Interviewer: The target is bacterial small ribosomal subunit protein bS6: MPIYESIFVCPPDLSTEELEELARKFEKIITQGQGKVISCNKLGRRKLGYEIKGYKEGFMYCLNFNSPPTLIAELEKNYRVTDKVIRHLIVKVDKKKLKEEKATSEESKDEEGKESPTSDV

The starting nanobody, numbered sequentially along its chain: QVQLVESGGGSVQAGGSLRLSCAASGYIDSIIATAWFRQAPGKGDERVAVIYLDFGYANYADSVKGRFTISQDNAKNTVYLQMNSLKPEDTALYYCASLTRTSSDLRYENWGQGTQVTVSS

Folding the sequences together gives this model.
């Protein structure tokens, strides 16, 4: 399974309990989607590189996990619908390697770039 | 298209320092993160450091924390890796990669050719 790194940012006025609840929510989404959490780093309150939704600071978390690619869409949706997540990013960490490990099939190959181009490993 | 060119590799005694450079050209406005990877003989690729421009955040592999520092010079479109207290196990081909906003799977799409670092005991 691929390795992903995800960063999410929460408003600076959330309580510790609220932050922990959010982090556990996203970890549960990962594990329920057949992923495995490698780490969840609490980066604390940090200045943002630019203002985001009226905030110049935020609490930042960095999740590292393995998962099927299909989980990524679900995690993305959950970030987007969670009001207390003001910014997020999900990155595939592995080196991209385009389709060279798949034998080219004849002309019956109709599959086109679903995760095009494929990540390097 | 983004092109990346590494420089600054070479041979150094254990305990020494080197500074690697990753110069970017092309559609550099699309870059949202730059990372340094290394490949040691007989080992797989390892991401040693990443800098996320939008989040103002840098992250490091445990094996290099406290010894390596990633930074950028926006005026020169260059990302640096300052490597201090080098060890023989840091011997590797070091290469940089960029994550761009146009990445379909948010993966590193642009890769440099690499620069060799050799640390003798």
């Amino acid at each position: 399974m691929p390795i992903y790194e995800s960063i999410f940012v929460c408003p600076p006025d959330l309580s510790t309990e609220e932050l922990e609840e959010l982090a556990r929510k996203f970890e549960k989404i990962i594990t329920q989607g057949q992923g495995k959490v490698i780490s969840c780093n609490k980066l604390g309150r940090r200045k943002l590189g630019y203002e985001i939704k009226g905030y110049k600071e935020g609490f930042m978390y960095c999740l590292n996990f393995n998962s099927p690619p299909t989980l990524i869409a679900e995690l993305e949706k959950n970030y987007r619908v969670t009001d207390k997540v003001i910014r997020h990013l999900i990155v595939k960490v592995d080196k991209k390697k385009l389709k060279e490990e798949k034998a080219t099939s004849e002309e019956s190959k109709d599959e086109e770039g679903k995760e095009s181009p494929t990540s390097d490993v | 298209q983004v092109q990346l060119v590494e420089s600054g590799g070479g041979s150094v005694q254990a305990g020494g320092s080197l500074r690697l450079s990753c110069a970017a050209s092309g559609y550099i406005d699309s870059i949202i993160a730059t990372a340094w990877f290394r490949q040691a003989p007989g080992k797989g690729d390892e991401r040693v450091a990443v800098i996320y421009l939008d989040f103002g955040y840098a992250n490091y592999a445990d094996s290099v924390k406290g010894r390596f520092t990633i930074s950028q010079d926006n005026a020169k479109n260059t990302v640096y890796l300052q490597m201090n207290s080098l060890k023989p196990e840091d011997t590797a081909l070091y290469y940089c990669a960029s994550l761009t906003r146009t990445s379909s799977d948010l993966r590193y799409e642009n890769w440099g050719q690499g620069t060799q670092v050799t640390v003798s005991s």

Designer: Every structure and outcome here is a computed prediction, not a laboratory measurement.

Interviewer: The first round is F55I/E109W. Binder F55, in CDR2, rests against target I7, V9, M60, R87 and L89, while E109, in CDR3, has no stable contact. Would this pair mature affinity?

Designer: No, predicted affinity erodes, and the starting design stays. The variant has no reliable pose. Isoleucine may cover that largely hydrophobic patch less well than a flat ring, but the new tryptophan could also be responsible.

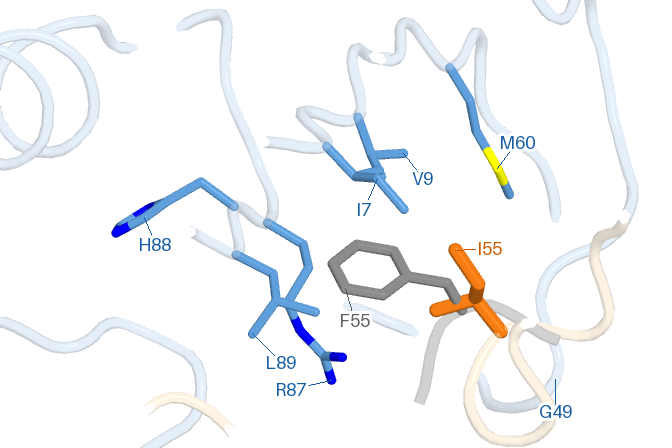
F55I near target I7, V9, M60, R87 and L89, with the old side chain gray, the new one orange and target residues blue. Dashes in these pictures mark polar contacts in a single prediction; some don't hold up in repeat predictions, and the text doesn't count them.

Interviewer: Binder L53, in CDR2, makes no lasting contact. What does L53P do to affinity?

Designer: It raises predicted affinity and becomes the incumbent. The pose shifts, and proline only grazes target G49. That hardly explains the gain, so perhaps its rigid backbone holds the loop in a useful shape.

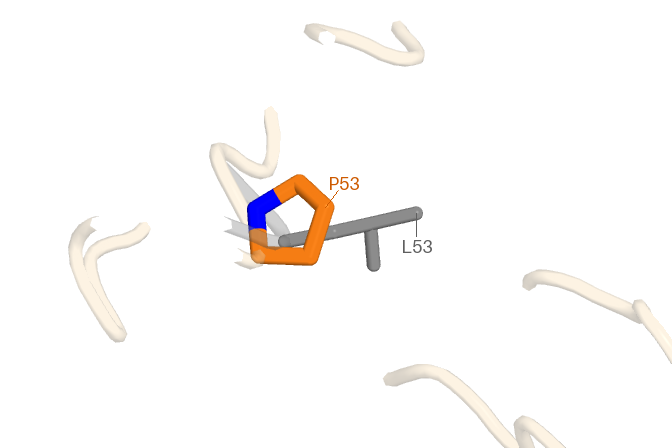
L53P, with no target residue near enough to draw.

Interviewer: Binder D105, in CDR3, just brushes target K92. True or false: D105E strengthens binding.

Designer: False; predicted binding gets weaker, so D105 stays. The pose moves, and the longer acid still only brushes K92. The contacts offer no clear reason for the loss.

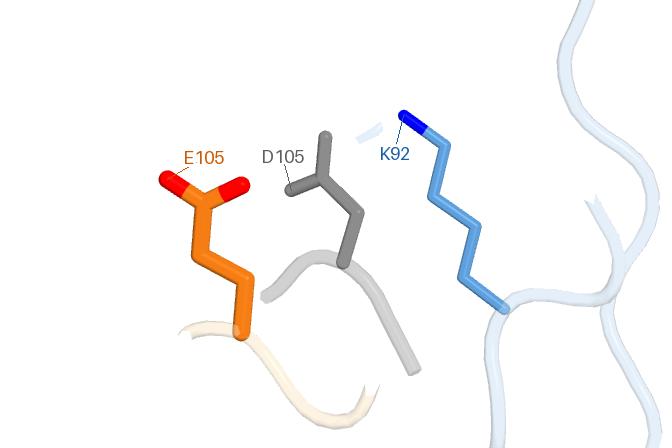
D105E beside target K92.

Interviewer: Binder V50, in CDR2, lightly touches target E5. Does V50D impair binding?

Designer: Yes, modelled binding is severely impaired, and valine stays. No dependable pose emerges. An acid beside E5 would probably repel it, and partly burying a charge is costly.

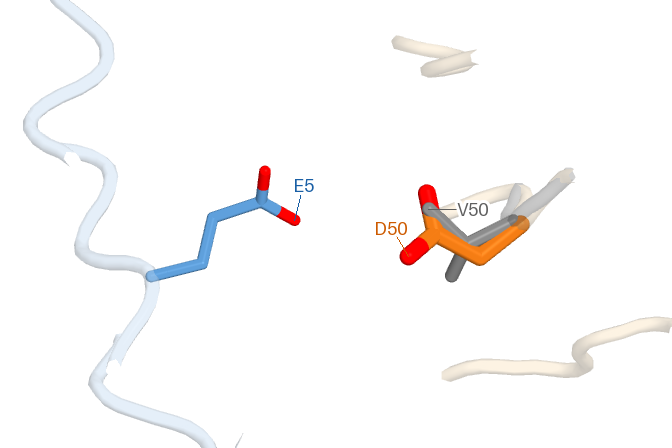
V50D near target E5, with the variant laid onto the earlier design's pose.

Interviewer: The incumbent's P53 skims target G49. Predict the consequence of P53F for target engagement.

Designer: Weaker engagement is expected, so proline remains. Phenylalanine finds no steady partner, and the pose changes. Binder Y95 picks up target K95, and Y108 replaces L106 against target V91. With both leucine and phenylalanine behind proline, loop shape seems to matter more here than hydrophobic bulk.

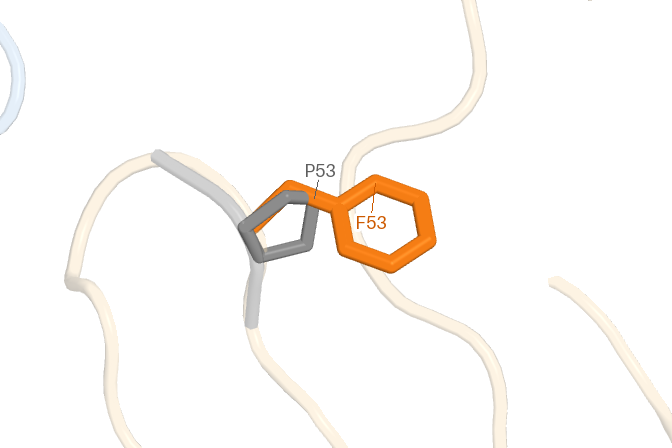
P53F, with the old binder laid onto the new pose and no target residue within drawing range.

Interviewer: Next is D54E/R107E. In CDR2, binder D54 lies against target Y50 and has hydrogen bonds involving backbone with G49 and R87. In CDR3, R107 touches target K96 and sits near the positive charges of both K92 and K96. Would this be a step backward?

Designer: No, a predicted step forward, and the pair joins the incumbent. In a shifted pose, E54 keeps target G49 and Y50 and forms a salt bridge with R87, while E107 forms one with K92. Binder I32 gains contact with target L89, though L106 loses V91. Longer reach at 54 and turning repulsion into attraction at 107 are both plausible causes, and their shares cannot be separated.

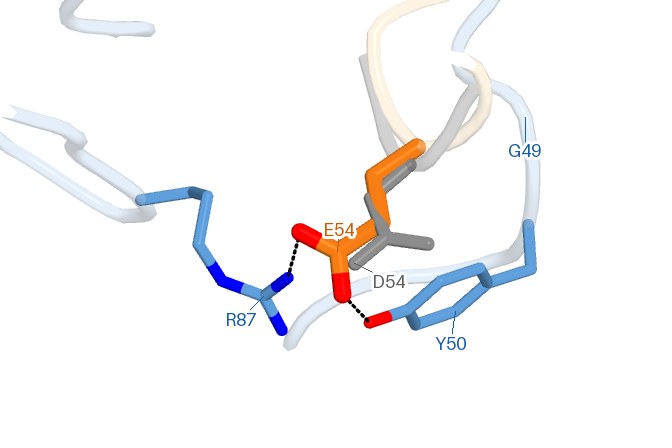
D54E with target G49, Y50 and R87.

Interviewer: Binder L106, in CDR3, sits against target I90 and pairs backbone to backbone with K92. Would L106Y count as affinity-maturing?

Designer: Yes, predicted affinity matures, and Y106 is carried forward. Tyrosine preserves those contacts and also reaches I72 on a target helix. As the pose adjusts, binder D105 gains a salt bridge with target K96. The broad ring probably fills the space between strand and helix better.

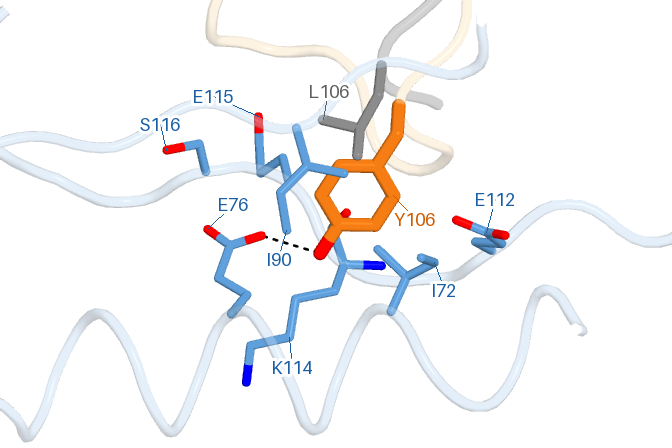
L106Y with target residues including I72, E76 and I90.

Interviewer: Binder E54 now has backbone bonds to target G49 and Y50, touches Y50 and R87, and pairs with R87's charge. Y106 touches target I72 and I90 and bonds to K92's backbone. What does E54D/Y106G do to affinity?

Designer: It sharply reduces predicted affinity, so neither substitution is kept. The pose shifts, D54 retains only its contact with target Y50, and G106 only its backbone bond. Binder D105 also loses target K96. Removing the ring probably leaves a hydrophobic gap, but the shorter acid may contribute too.

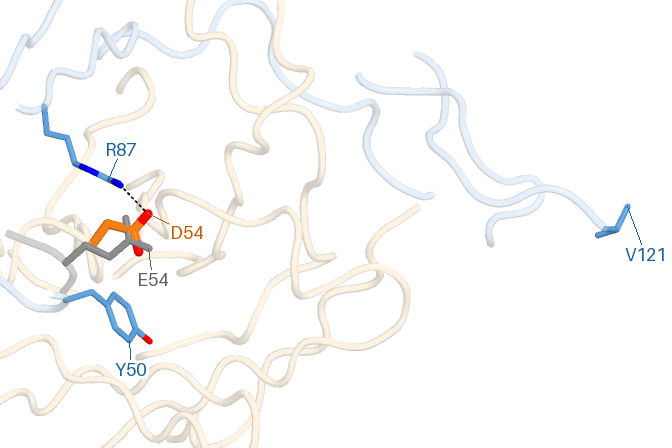
E54D near target Y50 and R87.

Interviewer: Binder R101, in CDR3, has no consistent partner in the incumbent. True or false: R101A strengthens binding.

Designer: False; computed binding is essentially unchanged, and the incumbent stands. Alanine finds no partner either, though binder E54 gains a contact with target I52. The arginine apparently contributes little.

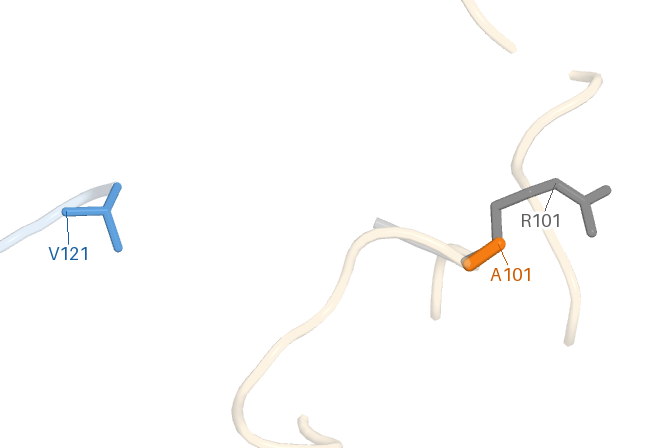
R101A with target V121.

Interviewer: Neighbouring binder T102 also lacks a stable contact. Does T102S impair binding?

Designer: No; predicted binding is left intact, and without a gain T102 stays. The pose shifts, but serine remains unengaged, so threonine's extra methyl seems unimportant.

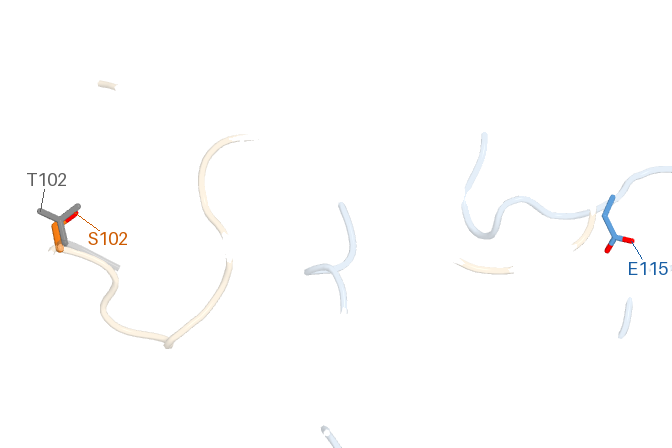
T102S with target E115.

Interviewer: Binder Y57, in CDR2, covers target I7, L43, M60 and C62, while R101 has no steady contact. Predict the consequence of Y57D/R101L.

Designer: Much weaker engagement is predicted, and the pair is dropped. D57 trades that hydrophobic patch for a salt bridge with target R46, and L101 finds no partner. Binder I32 loses target L89, and backbone bonds from E54 to target G49 and G56 to target R46 disappear. CDR3 gains contacts with target V91 and K96, evidently too little compensation. Since alanine is tolerated at 101, the missing ring is the likelier cause.

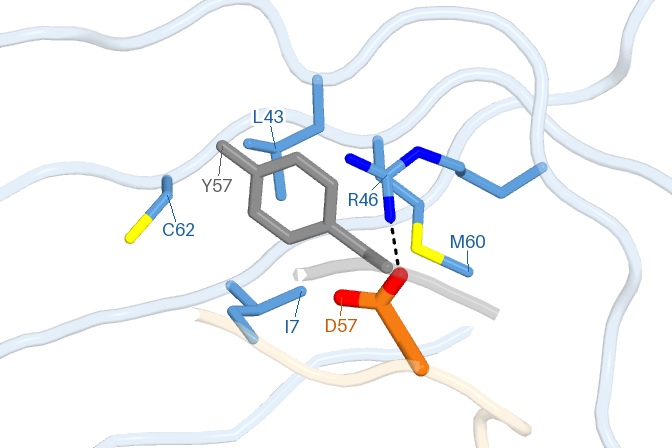
Y57D among target I7, L43, R46, M60 and C62.

Interviewer: Binder Y52, in CDR2, hydrogen-bonds to target E5 and leans on E5, I7, L89 and V91. Would Y52L be a step backward?

Designer: Yes, modelled binding worsens greatly, so tyrosine stays. Leucine retains only target L89. In the altered pose, binder Y57 loses target C62, while Y95 gains a hydrogen bond to target K95. The site seems to need tyrosine's reach, its hydroxyl, or both.

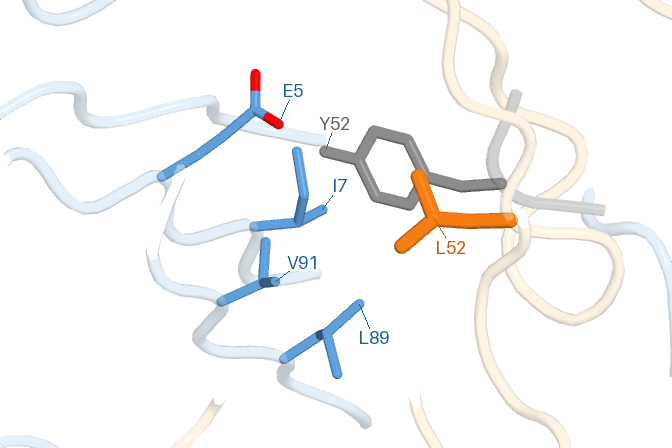
Y52L facing target E5, I7, L89 and V91.

Interviewer: Then comes Y52F/D105G. Binder Y52 has those same contacts, and D105 has its salt bridge with target K96. Would this pair mature affinity?

Designer: No, predicted affinity erodes badly, and the incumbent holds. F52 keeps target I7, L89 and V91 but loses E5, and G105 has no steady partner. The pose moves: binder Y106 leaves target I72 and I90 for L89, F55 loses target H88, and R101 approaches the like charge of target R87. The missing hydroxyl may matter, but so may the lost acid or glycine's flexibility.

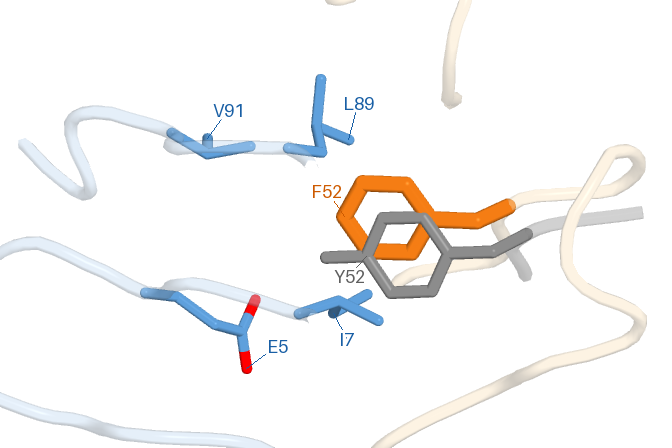
Y52F facing target E5, I7, L89 and V91.

Interviewer: Binder S104, in CDR3, holds no lasting contact. What does S104G do to affinity?

Designer: It leaves predicted affinity about where it is, and serine is retained. Glycine makes no stable contact either, suggesting this side chain does little at the interface.

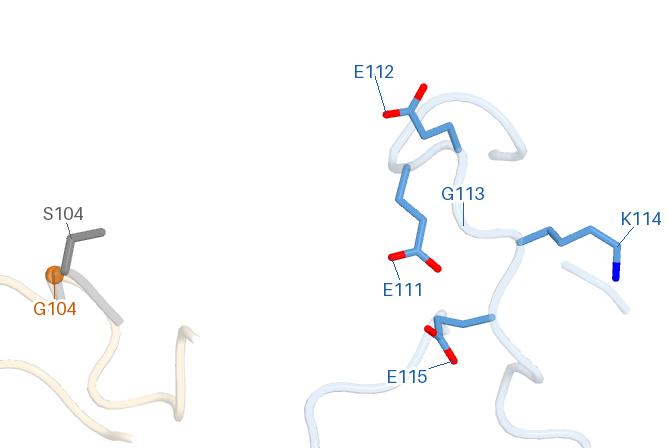
S104G near target residues E111 through E115.

Interviewer: Binder Y106 contacts target I72 and I90 and the backbone of K92. True or false: Y106M strengthens binding.

Designer: False; binding is predicted to weaken, so Y106 remains. Methionine keeps the same partners, but binder D105 loses target K96 and F55 loses target H88, although Y95 gains a hydrogen bond to target K95. A rigid ring may position the loop better than a flexible chain does.

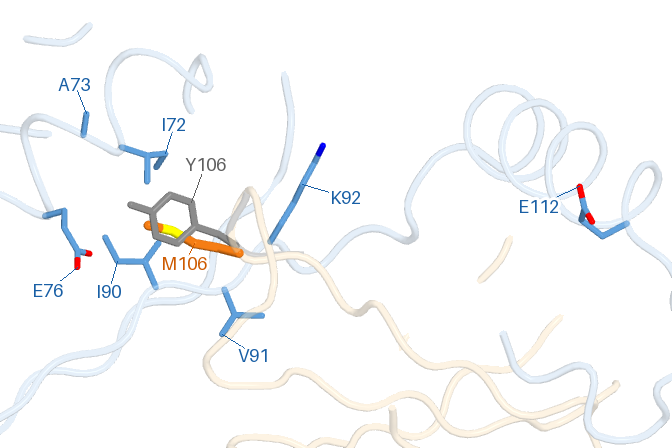
Y106M with target residues including I72, I90 and K92.

Interviewer: Binder E54 engages target G49, Y50 and R87, including the salt bridge, and Y57 covers target I7, L43, M60 and C62. Does E54G/Y57W impair binding?

Designer: No; computed binding stays about level, and the incumbent is kept. W57 covers the same patch. G54 loses the salt bridge and target Y50, but makes backbone hydrogen bonds with G49 and R87. Binder G56 loses its bond to target R46. Either the glutamate is dispensable or tryptophan offsets its loss.

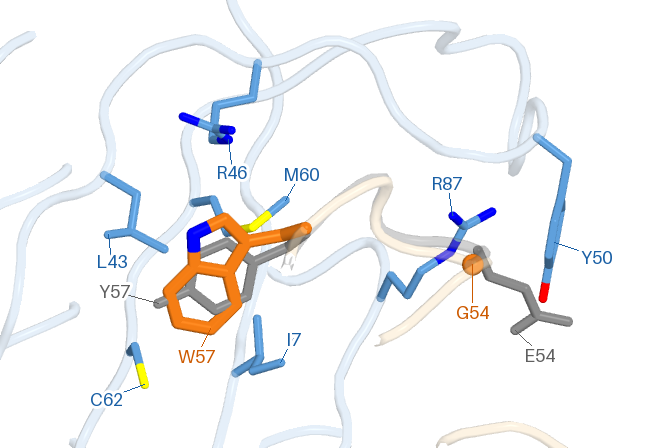
Y57W and E54G with target I7, L43, R46, Y50, M60, C62 and R87.

Interviewer: Which design comes out best overall?

Designer: The one carrying L53P/D54E/L106Y/R107E, which has a confidently modelled interface and is predicted to bind far better than the start: QVQLVESGGGSVQAGGSLRLSCAASGYIDSIIATAWFRQAPGKGDERVAVIYPEFGYANYADSVKGRFTISQDNAKNTVYLQMNSLKPEDTALYYCASLTRTSSDYEYENWGQGTQVTVSS

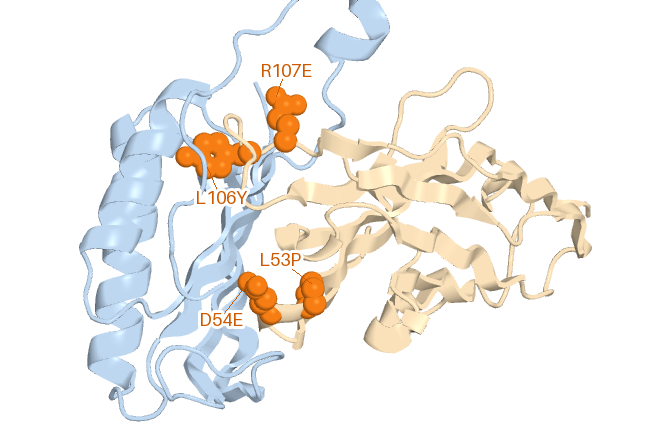
The whole final complex, with the target pale blue, the binder pale orange and side chains that differ from the start as orange spheres.

Interviewer: What does this target want from a binder?

Designer: The predictions favor aromatic rings over its hydrophobic strands. Binder Y52 covers target I7, L89 and V91 while bonding to E5, which binder R47 and N59 also engage. F55 covers target I7, V9, M60 and L89, and tyrosine at 57, or possibly tryptophan, extends to L43 and C62. At 106, tyrosine does better than leucine or methionine, spanning target I72 and I90 while its backbone pairs with K92.

Around that core, they favor proline at binder 53 and acids facing the target's basic residues: E107 toward K92, D105 toward K96 and, less certainly, E54 toward R87. Binder positions 101, 102 and 104 tolerate the smaller side chains tried. The predictions argue against an acid at binder 50 beside target E5, against lengthening D105, and against giving up an interface ring, even for a new salt bridge.